# Fitting an antibody to a charged surface on a SUI1 domain

The site on this SUI1 domain-containing protein from Monilinia posed a mixed chemical problem. Its loops were rich in lysine and acidic residues, while its helices set hydrophobic side chains among further charges. An antibody had to cover nonpolar surface while leaving nearby charges with a partner or access to water.

All structures and changes in binding described here came from computation, and none from experiment.

Target sequence: MLPPIKMEQVENLKTVDPFADAGDVDLKSTNKIHIRSQQVSGPTKRDKEGNVKPRLVTTISGLPDRFDKKKILQFIKKKLACAGTIINDETWGEVIQLQGDLREEVQDFVSDRNGLELSRDLIVLH

Starting antibody Fv: VH: EVQLVESGGGLVQPGGSLRLSCAASGFTFSSYTMHWVRQAPGKGLEWVASIYVSSGETYYADSVKGRFTISADTSKNTAYLQMNSLRAEDTAVYYCARVDEDLPGAIDYWGQGTLVTVSS VL: DIQMTQSPSSLSASVGDRVTITCRASQSTFIAVAWYQQKPGKAPKLLIYSTTTLDSGVPSRFSGSRSGTDFTLTISSLQPEDFATYYCQQNDFGVWTFGQGTKVEIK

Backbone model:
């Protein structure tokens, strides 16, 4: 039986923009929230026509330190019925990682009145 | 070729029980969430229950909580819906459906359905 | 729970017409919508997921969009095989909700 996708399998992929942290020390001008979809390793998946389909994760980096990433992760997991974990990155610190391509849902959460209420101007979708 | 084949439908009296089966083939069963969605004659679609095959986590519509149980057997690539305390309003075609865990918001394949009729 | 109010409940159209079907979510929230087509006596088929993305094999005349809490399915030039019932769907906290359906009929 093929195992489910687990978050530790995705730790082998770099998900962080290596230049965002190093290139700008003005914290107000560099306080961007990065939402990224990335392919990860895992068992081969196929669509309904039999074509090979990549396994994907969504990462959220750059959230202000005032936000509790663990509580945000637990909320998103319940709201979207998805798997997820916190990974630690040398550049971004704690990064929220979700199974699947959930970039639009995360953007809406970050900017929504019932979510984090951050300006869409702070969000970079990759 | 992806297939979802439902079975176990039939005529049952109110208060009775019935077990539906959904035999899956042509894909990695444990990479999907399995769902039951029903459609009463001439009516719209109503979600009933789901199970994450990999974790065993389940979800139910309020209308069926405590009466229906969804389960999956990975050795047989089969999902089940145990329906107890059946009522007339449970009469419907029951579709088995799958959801890619990487695209959790949409059912990408539906079976052809099995009819359950709850009548005295 | 989020309710999806689908409109219209039915419409009549001719081949070649532009058809628009709308689902309104009961709350402003961060949801995505899927759209399904169902022909009489058949199981539904996925058309669109994540609000705007066409499923594989779905003709490009289908499109999905969002404005606030309004989600729209558009068929740019209706074809004979498009006469069917269409459903929107969302999920929230593991609970799945369908719109009531829109029957597209031959005028």
């Amino acid at each position: 039986m093929l195992p489910p996708i687990k978050m530790e399998q995705v730790e082998n992929l770099k998900t962080v923009d290596p230049f965002a942290d190093a290139g700008d020390v003005d914290l107000k001008s560099t306080n961007k929230i990065h939402i990224r979809s990335q392919q990860v390793s895992g068992p081969t998946k196929r669509d309904k026509e039999g074509n090979v389909k990549p396994r994907l994760v969504t990462t959220i980096s750059g959230l202000p330190d005032r936000f509790d990433k663990k509580k945000i992760l637990q909320f998103i997991k319940k709201k979207l019925a998805c798997a997820g974990t916190i990974i630690n990155d040398e550049t971004w610190g704690e990064v929220i990682q979700l199974q699947g391509d959930l970039r639009e849902e995360v953007q809406d959460f970050v900017s929504d009145r019932n979510g984090l209420e951050l300006s869409r101007d702070l969000i970079v979708l990759h | 070729e992806v297939q979802l084949v439902e079975s176990g439908g039939g005529l049952v009296q109110p208060g009775g029980s019935l077990r539906l089966s959904c035999a899956a083939s042509g894909f990695t069963f444990s990479s999907y969430t399995m769902h039951w969605v029903r459609q009463a004659p001439g009516k719209g679609l109503e979600w009933v229950a789901s199970i994450y095959v990999s974790s065993g986590e389940t979800y139910y519509a309020d209308s069926v909580k405590g009466r229906f149980t969804i389960s999956a057997d990975t050795s047989k690539n089969t999902a089940y819906l145990q329906m107890n305390s059946l009522r007339a309003e449970d009469t419907a075609v029951y579709y088995c459906a799958r959801v890619d865990e990487d695209l959790p918001g949409a059912i990408d394949y539906w079976g052809q359905g099995t009819l359950v009729t709850v009548s005295s | 729970d989020i309710q999806m109010t689908q409109s219209p409940s039915s419409l009549s159209a001719s081949v070649g017409d532009r058809v628009t079907i709308t689902c309104r979510a009961s709350q402003s929230t961060f949801i995505a919508v899927a759209w399904y087509q169902q022909k009489p006596g058949k199981a539904p088929k996925l058309l669109i997921y994540s609000t705007t993305t066409l499923d594989s094999g779905v003709p490009s005349r289908f499109s999905g969009s969002r404005s606030g809490t309004d989600f729209t399915l558009t068929i740019s030039s209706l074809q004979p095989e498009d006469f069917a019932t269409y459903y929107c769907q969302q999920n929230d906290f593991g609970v799945w909700t369908f719109g009531q359906g829109t029957k597209v009929e031959i005028k």

Antibody residues carry the prefix HC (heavy chain) or LC (light chain), and residues without a prefix belong to the target. Numbering is sequential along each chain. Each mutant was built from and compared with the parent sequence, meaning the best design up to that point.

## HC Ser54Leu and HC Asp102Tyr

This mutant came out behind in the prediction and was discarded. HC Ser54 in CDR-H2 had no steady contact, but HC Asp102 in CDR-H3 formed a salt bridge with Lys45 and a hydrogen bond to Gln99. Tyrosine cannot supply that charge, a plausible cost, although the new complex could not be modelled confidently and the leucine may also have mattered.

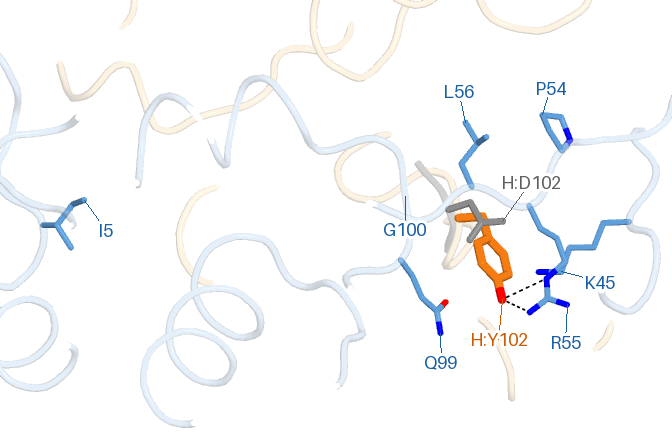
HC Asp102Tyr near Lys45, Arg55 and Gln99, with the old side chain in gray, the new one in orange and target residues in blue. Dashes in these pictures mark polar contacts in a single prediction; the description keeps to bonds found in a majority of the models.

## HC Tyr52Phe and HC Asp108Asn

The pair was level with the parent sequence by the score and was not kept. Phenylalanine in CDR-H2 rested against Ala81 as tyrosine had, and HC position 108 in CDR-H3 only grazed Lys48 with either side chain. Neither the hydroxyl nor the charge appeared important here.

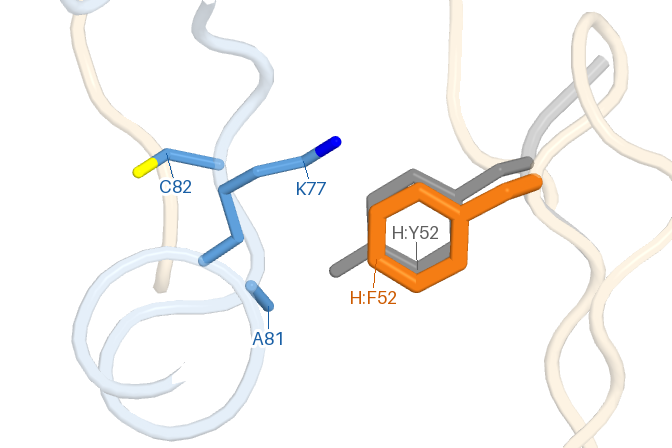
HC Tyr52Phe beside Lys77, Ala81 and Cys82, with the old binder overlaid on the new pose.

## HC Glu101Asp and LC Asp92Phe

These substitutions were predicted to destabilize the complex and were dropped. HC Glu101 in CDR-H3 had only brushed Gln99, whereas LC Asp92 in CDR-L3 lay against Lys79 and paired with its charge. No reliable pose emerged, but removing that salt bridge seemed the likelier cause.

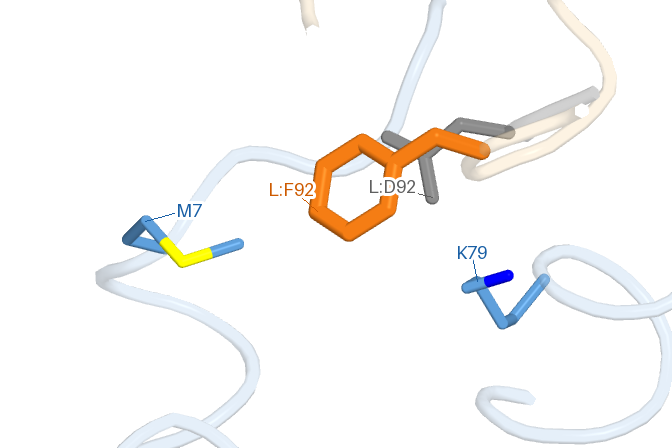
LC Asp92Phe with Met7 and Lys79.

## LC Phe30Pro and LC Asn91Ala

The mutant was inferior by the score, so the parent sequence stayed. LC Phe30 in CDR-L1 had covered Phe75, Lys79, Asp108 and Phe109, while LC Asn91 in CDR-L3 scarcely reached Leu80. Proline offers less surface and restricts the backbone, which may have hurt, but the mutant's placement was too uncertain to tell.

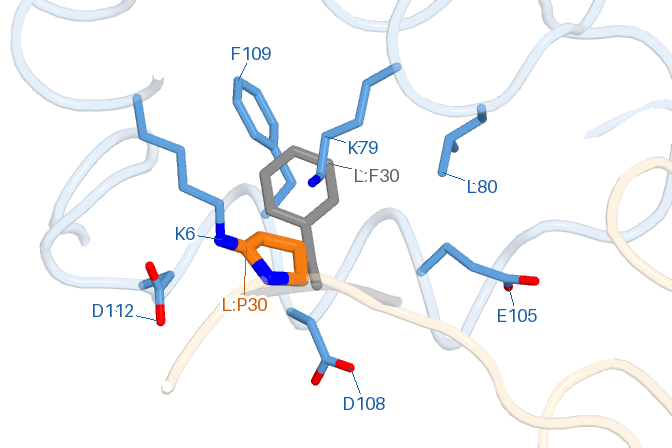
LC Phe30Pro near Lys79, Leu80, Glu105, Asp108 and Phe109.

## HC Asp102His and LC Asn91Ala

This combination fell behind in the prediction and was set aside. It too lacked a dependable pose. Histidine can form hydrogen bonds but cannot replace a carboxylate opposite Lys45. That fitted the tyrosine result, although LC Asn91Ala had now appeared in two unfavorable mutants and could have shared responsibility.

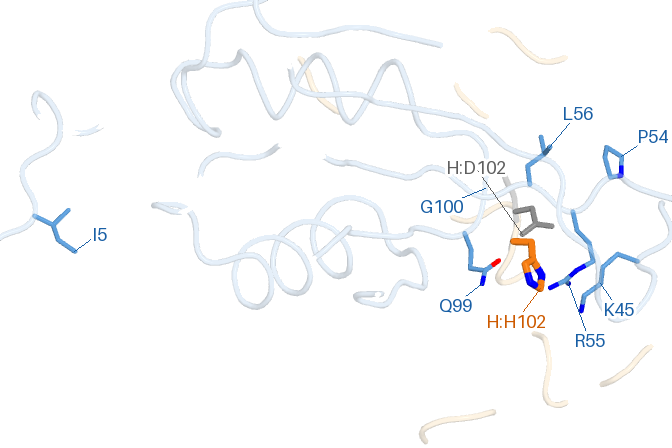
HC Asp102His near Lys45, Arg55 and Gln99.

## HC Tyr52Lys and LC Ala32Ile

Together these were predicted to stabilize the complex, and the mutant became the parent sequence. Alanine in CDR-L1 had touched Glu105, and the longer isoleucine also reached Leu80, plausibly filling space beside a hydrophobic residue. The lysine gave up tyrosine's contact with Ala81 and found no steady partner.

The pose shifted as well. LC Phe30 gained Ile76, Glu105 and a backbone hydrogen bond to Lys79 while leaving Asp108, and hydrogen bonds from LC Ser28 to Asn114 and LC Ser56 to Glu49 were lost. Neither substitution could be credited alone.

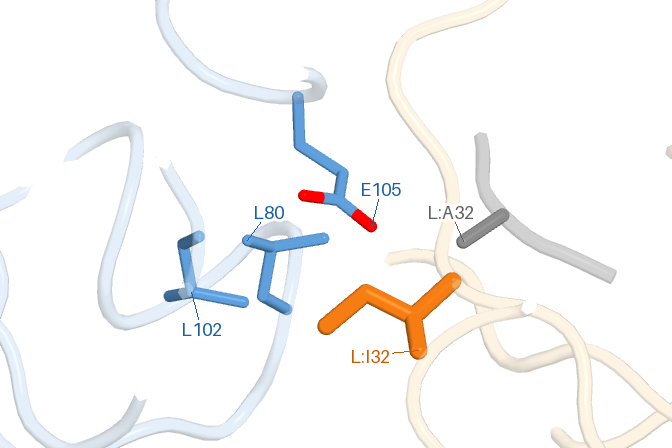
LC Ala32Ile beside Leu80, Leu102 and Glu105.

## HC Tyr109Phe

The prediction was essentially unchanged, and tyrosine was retained. This CDR-H3 position went from no steady contact to a glancing one with Lys48. The pose moved, bringing HC Pro104 against Leu102 and taking LC Phe30 off Ile76, among other exchanges that apparently balanced out.

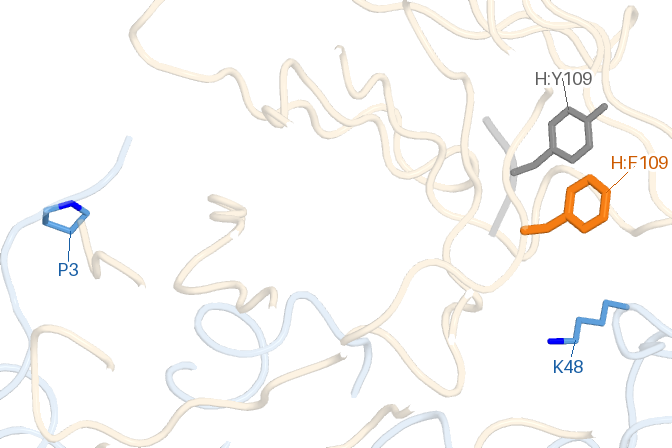
HC Tyr109Phe with Pro3 and Lys48.

## LC Phe30Leu

Leucine was superior by the score and was carried forward. In a shifted pose, it kept phenylalanine's contacts with Phe75, Lys79, Leu80, Glu105 and Phe109, but lost Ile76 and the backbone hydrogen bond to Lys79. Those losses did not explain the gain. A smaller, more flexible hydrophobic side chain may simply have fitted the helical surface more easily.

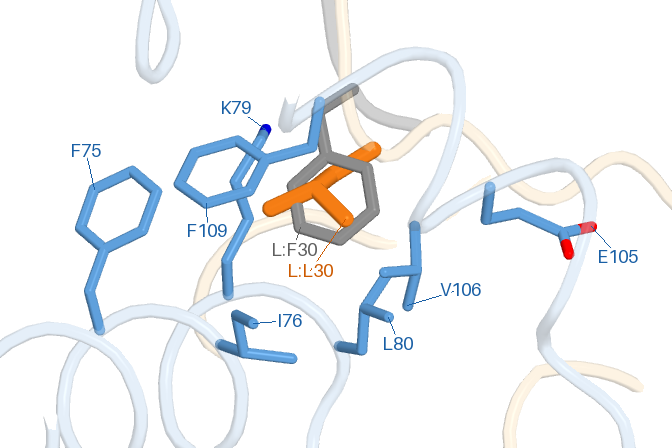
LC Phe30Leu among Phe75, Ile76, Lys79, Leu80, Glu105 and Phe109.

## HC Glu101Asp

On its own, this substitution was neutral in the prediction and was not adopted. Shortening the side chain preserved its charge and removed only a faint contact with Gln99. This pointed toward LC Asp92Phe as the problem in the earlier pairing, though the parent sequence had since changed.

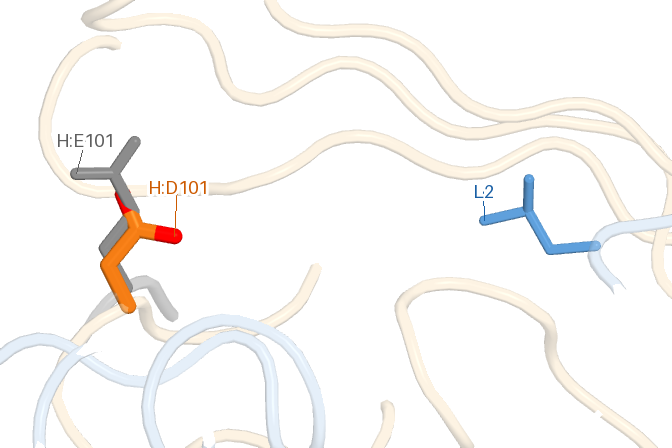
HC Glu101Asp with Leu2.

## HC Ser31Val and LC Asp55Gln

The mutant tied with the parent sequence by the score and was left behind. Valine in CDR-H1 lost serine's slight contact with Lys45, and glutamine in CDR-L2 lost the salt bridge to Lys48. Elsewhere, LC Thr29 met Asp108 and HC Asp102 lost its hydrogen bond to Gln99. The Lys48 bridge thus seemed dispensable, perhaps because water competes well for a lysine on a loop.

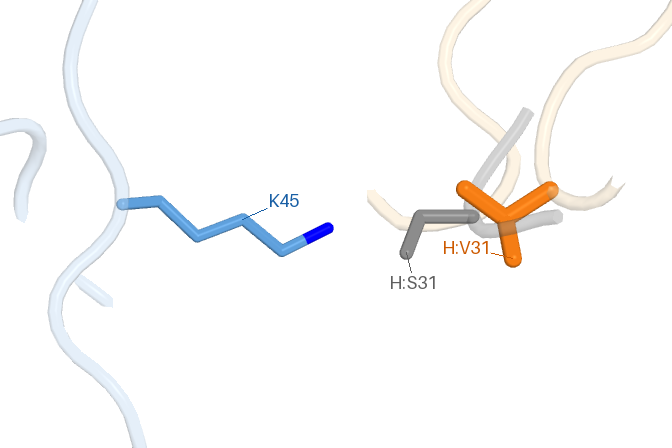
HC Ser31Val near Lys45.

## LC Thr52Ser and LC Phe93Ile

This pair came out ahead in the prediction, and both substitutions entered the parent sequence. LC position 52 in CDR-L2 had no steady contact before or after. In CDR-L3, isoleucine gave up phenylalanine's packing with Phe75 and Lys79 but kept Lys78 and the backbone-to-backbone hydrogen bond with Lys79.

Meanwhile, LC Leu30 traded Glu105 for Ile76, LC Asp55 settled against Lys48, and HC Asp108 gained a backbone hydrogen bond to that lysine. Removing the ring may have let other contacts improve, but the two substitutions were not separated.

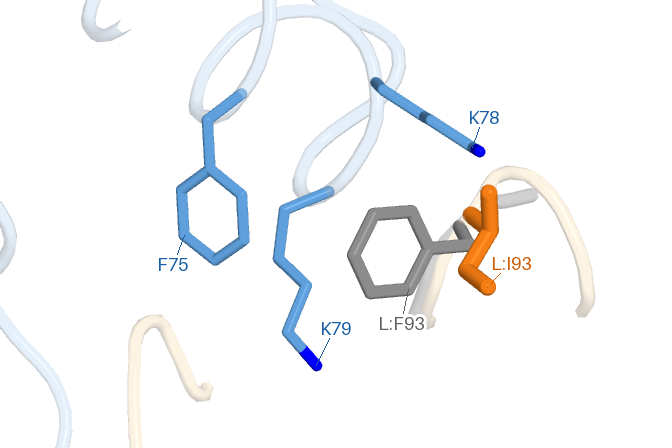
LC Phe93Ile beside Phe75, Lys78 and Lys79.

## HC Tyr32Phe and LC Asp92Ile

The mutant was far inferior by the score and was rejected. Isoleucine hardly reached Lys79, where aspartate had provided both packing and a salt bridge. In CDR-H1, the ring merely swapped a light touch on Lys45 for one on Arg46. The recently gained Lys48 contacts also disappeared, as did that of LC Ser56 with Asp47. As with LC Asp92Phe, a nonpolar side chain probably left Lys79 without a suitable partner.

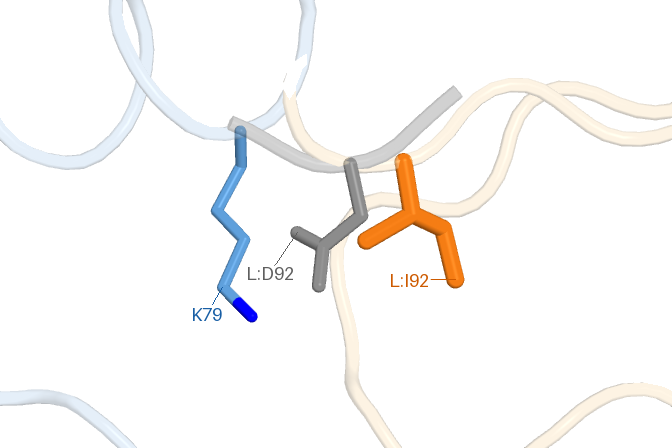
LC Asp92Ile opposite Lys79.

## HC Asp100Asn and LC Gly94Pro

These substitutions were predicted to destabilize the complex greatly and were not retained. HC Asp100 in CDR-H3 had formed salt bridges with Lys45 and Lys53, which a neutral amide cannot do. LC Gly94 lay just within reach of Lys78 and Ala81, and proline there could have distorted CDR-L3. With no trustworthy pose, either explanation remained possible.

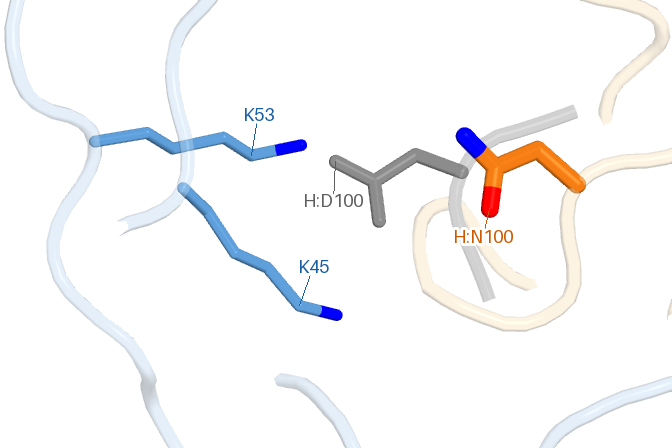
HC Asp100Asn near Lys45 and Lys53.

## HC Ser54Gly, HC Glu101Asp and HC Leu103Ala

The triple mutant was superior by the score and replaced the parent sequence. HC position 54 stayed out of steady contact, HC position 101 still skimmed Gln99, and alanine in CDR-H3 lost leucine's marginal contact with Lys53. The gain in contact lay between the latter two positions, where HC Asp102 now packed against Arg55. Trimming its neighbors may have helped this aspartate settle, though no single substitution was shown to be responsible.

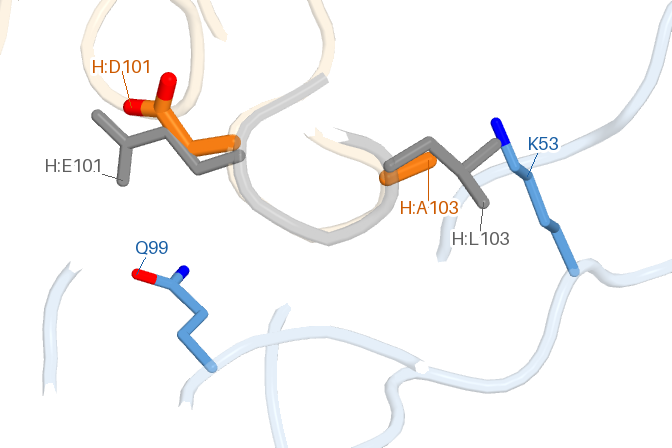
HC Glu101Asp and HC Leu103Ala with Lys53 and Gln99.

## LC Ile32Val

Valine came out behind in the prediction, so isoleucine stayed. Shorter by one carbon, it kept Glu105 but no longer reached Leu80. HC Asp102 also moved its packing from Arg55 to Gln99, and LC Ser56 lost a hydrogen bond to the Glu49 backbone. This single substitution supported the idea that reaching Leu80 mattered.

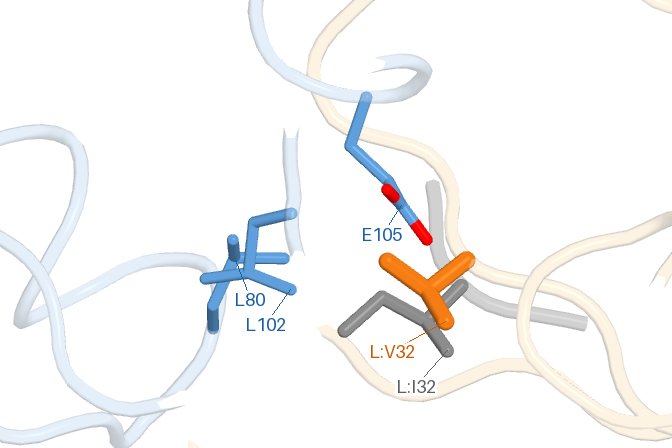
LC Ile32Val beside Leu80, Leu102 and Glu105.

## HC Lys52Thr and LC Ile93Asn

The pair was predicted to leave stability about the same and was not taken up. HC Lys52 had by now come to rest on Ala81 and hydrogen-bond to its backbone, and threonine did neither. Asparagine lost the packing that isoleucine had regained on Lys79, but kept Lys78 and the backbone hydrogen bond. HC Asp102 also left Arg55. New hydrogen bonds from the HC Ser31 backbone to Lys45 and from LC Thr29 to Asp112 may have compensated.

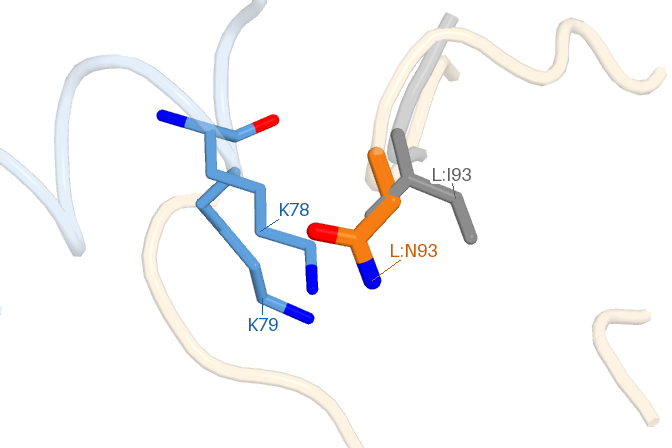
LC Ile93Asn beside Lys78 and Lys79.

## The resulting antibody

The best design carried HC Tyr52Lys, Ser54Gly, Glu101Asp and Leu103Ala, together with LC Phe30Leu, Ala32Ile, Thr52Ser and Phe93Ile. It was far superior to the starting antibody by the score, and its interface was modelled with confidence.

Final sequence: VH: EVQLVESGGGLVQPGGSLRLSCAASGFTFSSYTMHWVRQAPGKGLEWVASIKVGSGETYYADSVKGRFTISADTSKNTAYLQMNSLRAEDTAVYYCARVDDDAPGAIDYWGQGTLVTVSS VL: DIQMTQSPSSLSASVGDRVTITCRASQSTLIIVAWYQQKPGKAPKLLIYSTSTLDSGVPSRFSGSRSGTDFTLTISSLQPEDFATYYCQQNDIGVWTFGQGTKVEIK

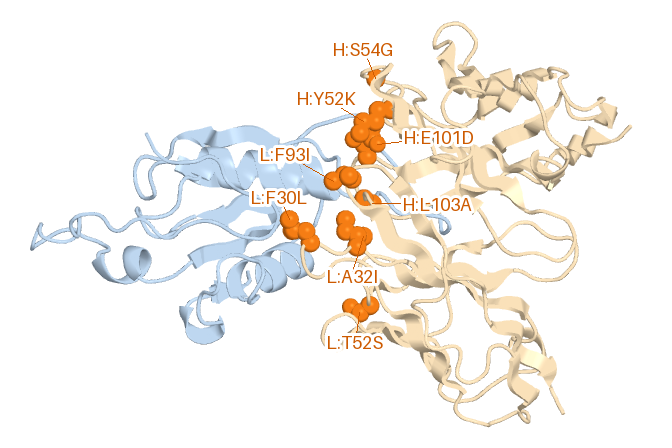
The whole final complex, with the target in pale blue, the antibody in pale orange and side chains that differ from the start as orange spheres.

## What this target wants from a binder

The predictions favored carboxylates facing the target's basic residues: HC Asp100 at Lys45 and Lys53, HC Asp102 at Lys45 and Arg55, and LC Asp92 at Lys79. Every mutant that replaced one of these fell behind, although each carried a second substitution. The bridge from LC Asp55 to Lys48 appeared less important, and the one from framework residue LC Arg66 to Asp108 went untested.

On the helices, the predictions favored aliphatic side chains of the appropriate length. Leucine was preferred to phenylalanine at LC position 30, against Phe75, Ile76, Leu80 and Phe109, and isoleucine to valine at LC position 32, against Leu80. LC position 93 kept its backbone hydrogen bond to Lys79 with every side chain tried, and HC position 52 also seemed tolerant.

The changes to avoid, on this computed evidence, were removing the charge from those key aspartates, shortening LC Ile32 and, less certainly, placing proline at LC position 30 or 94.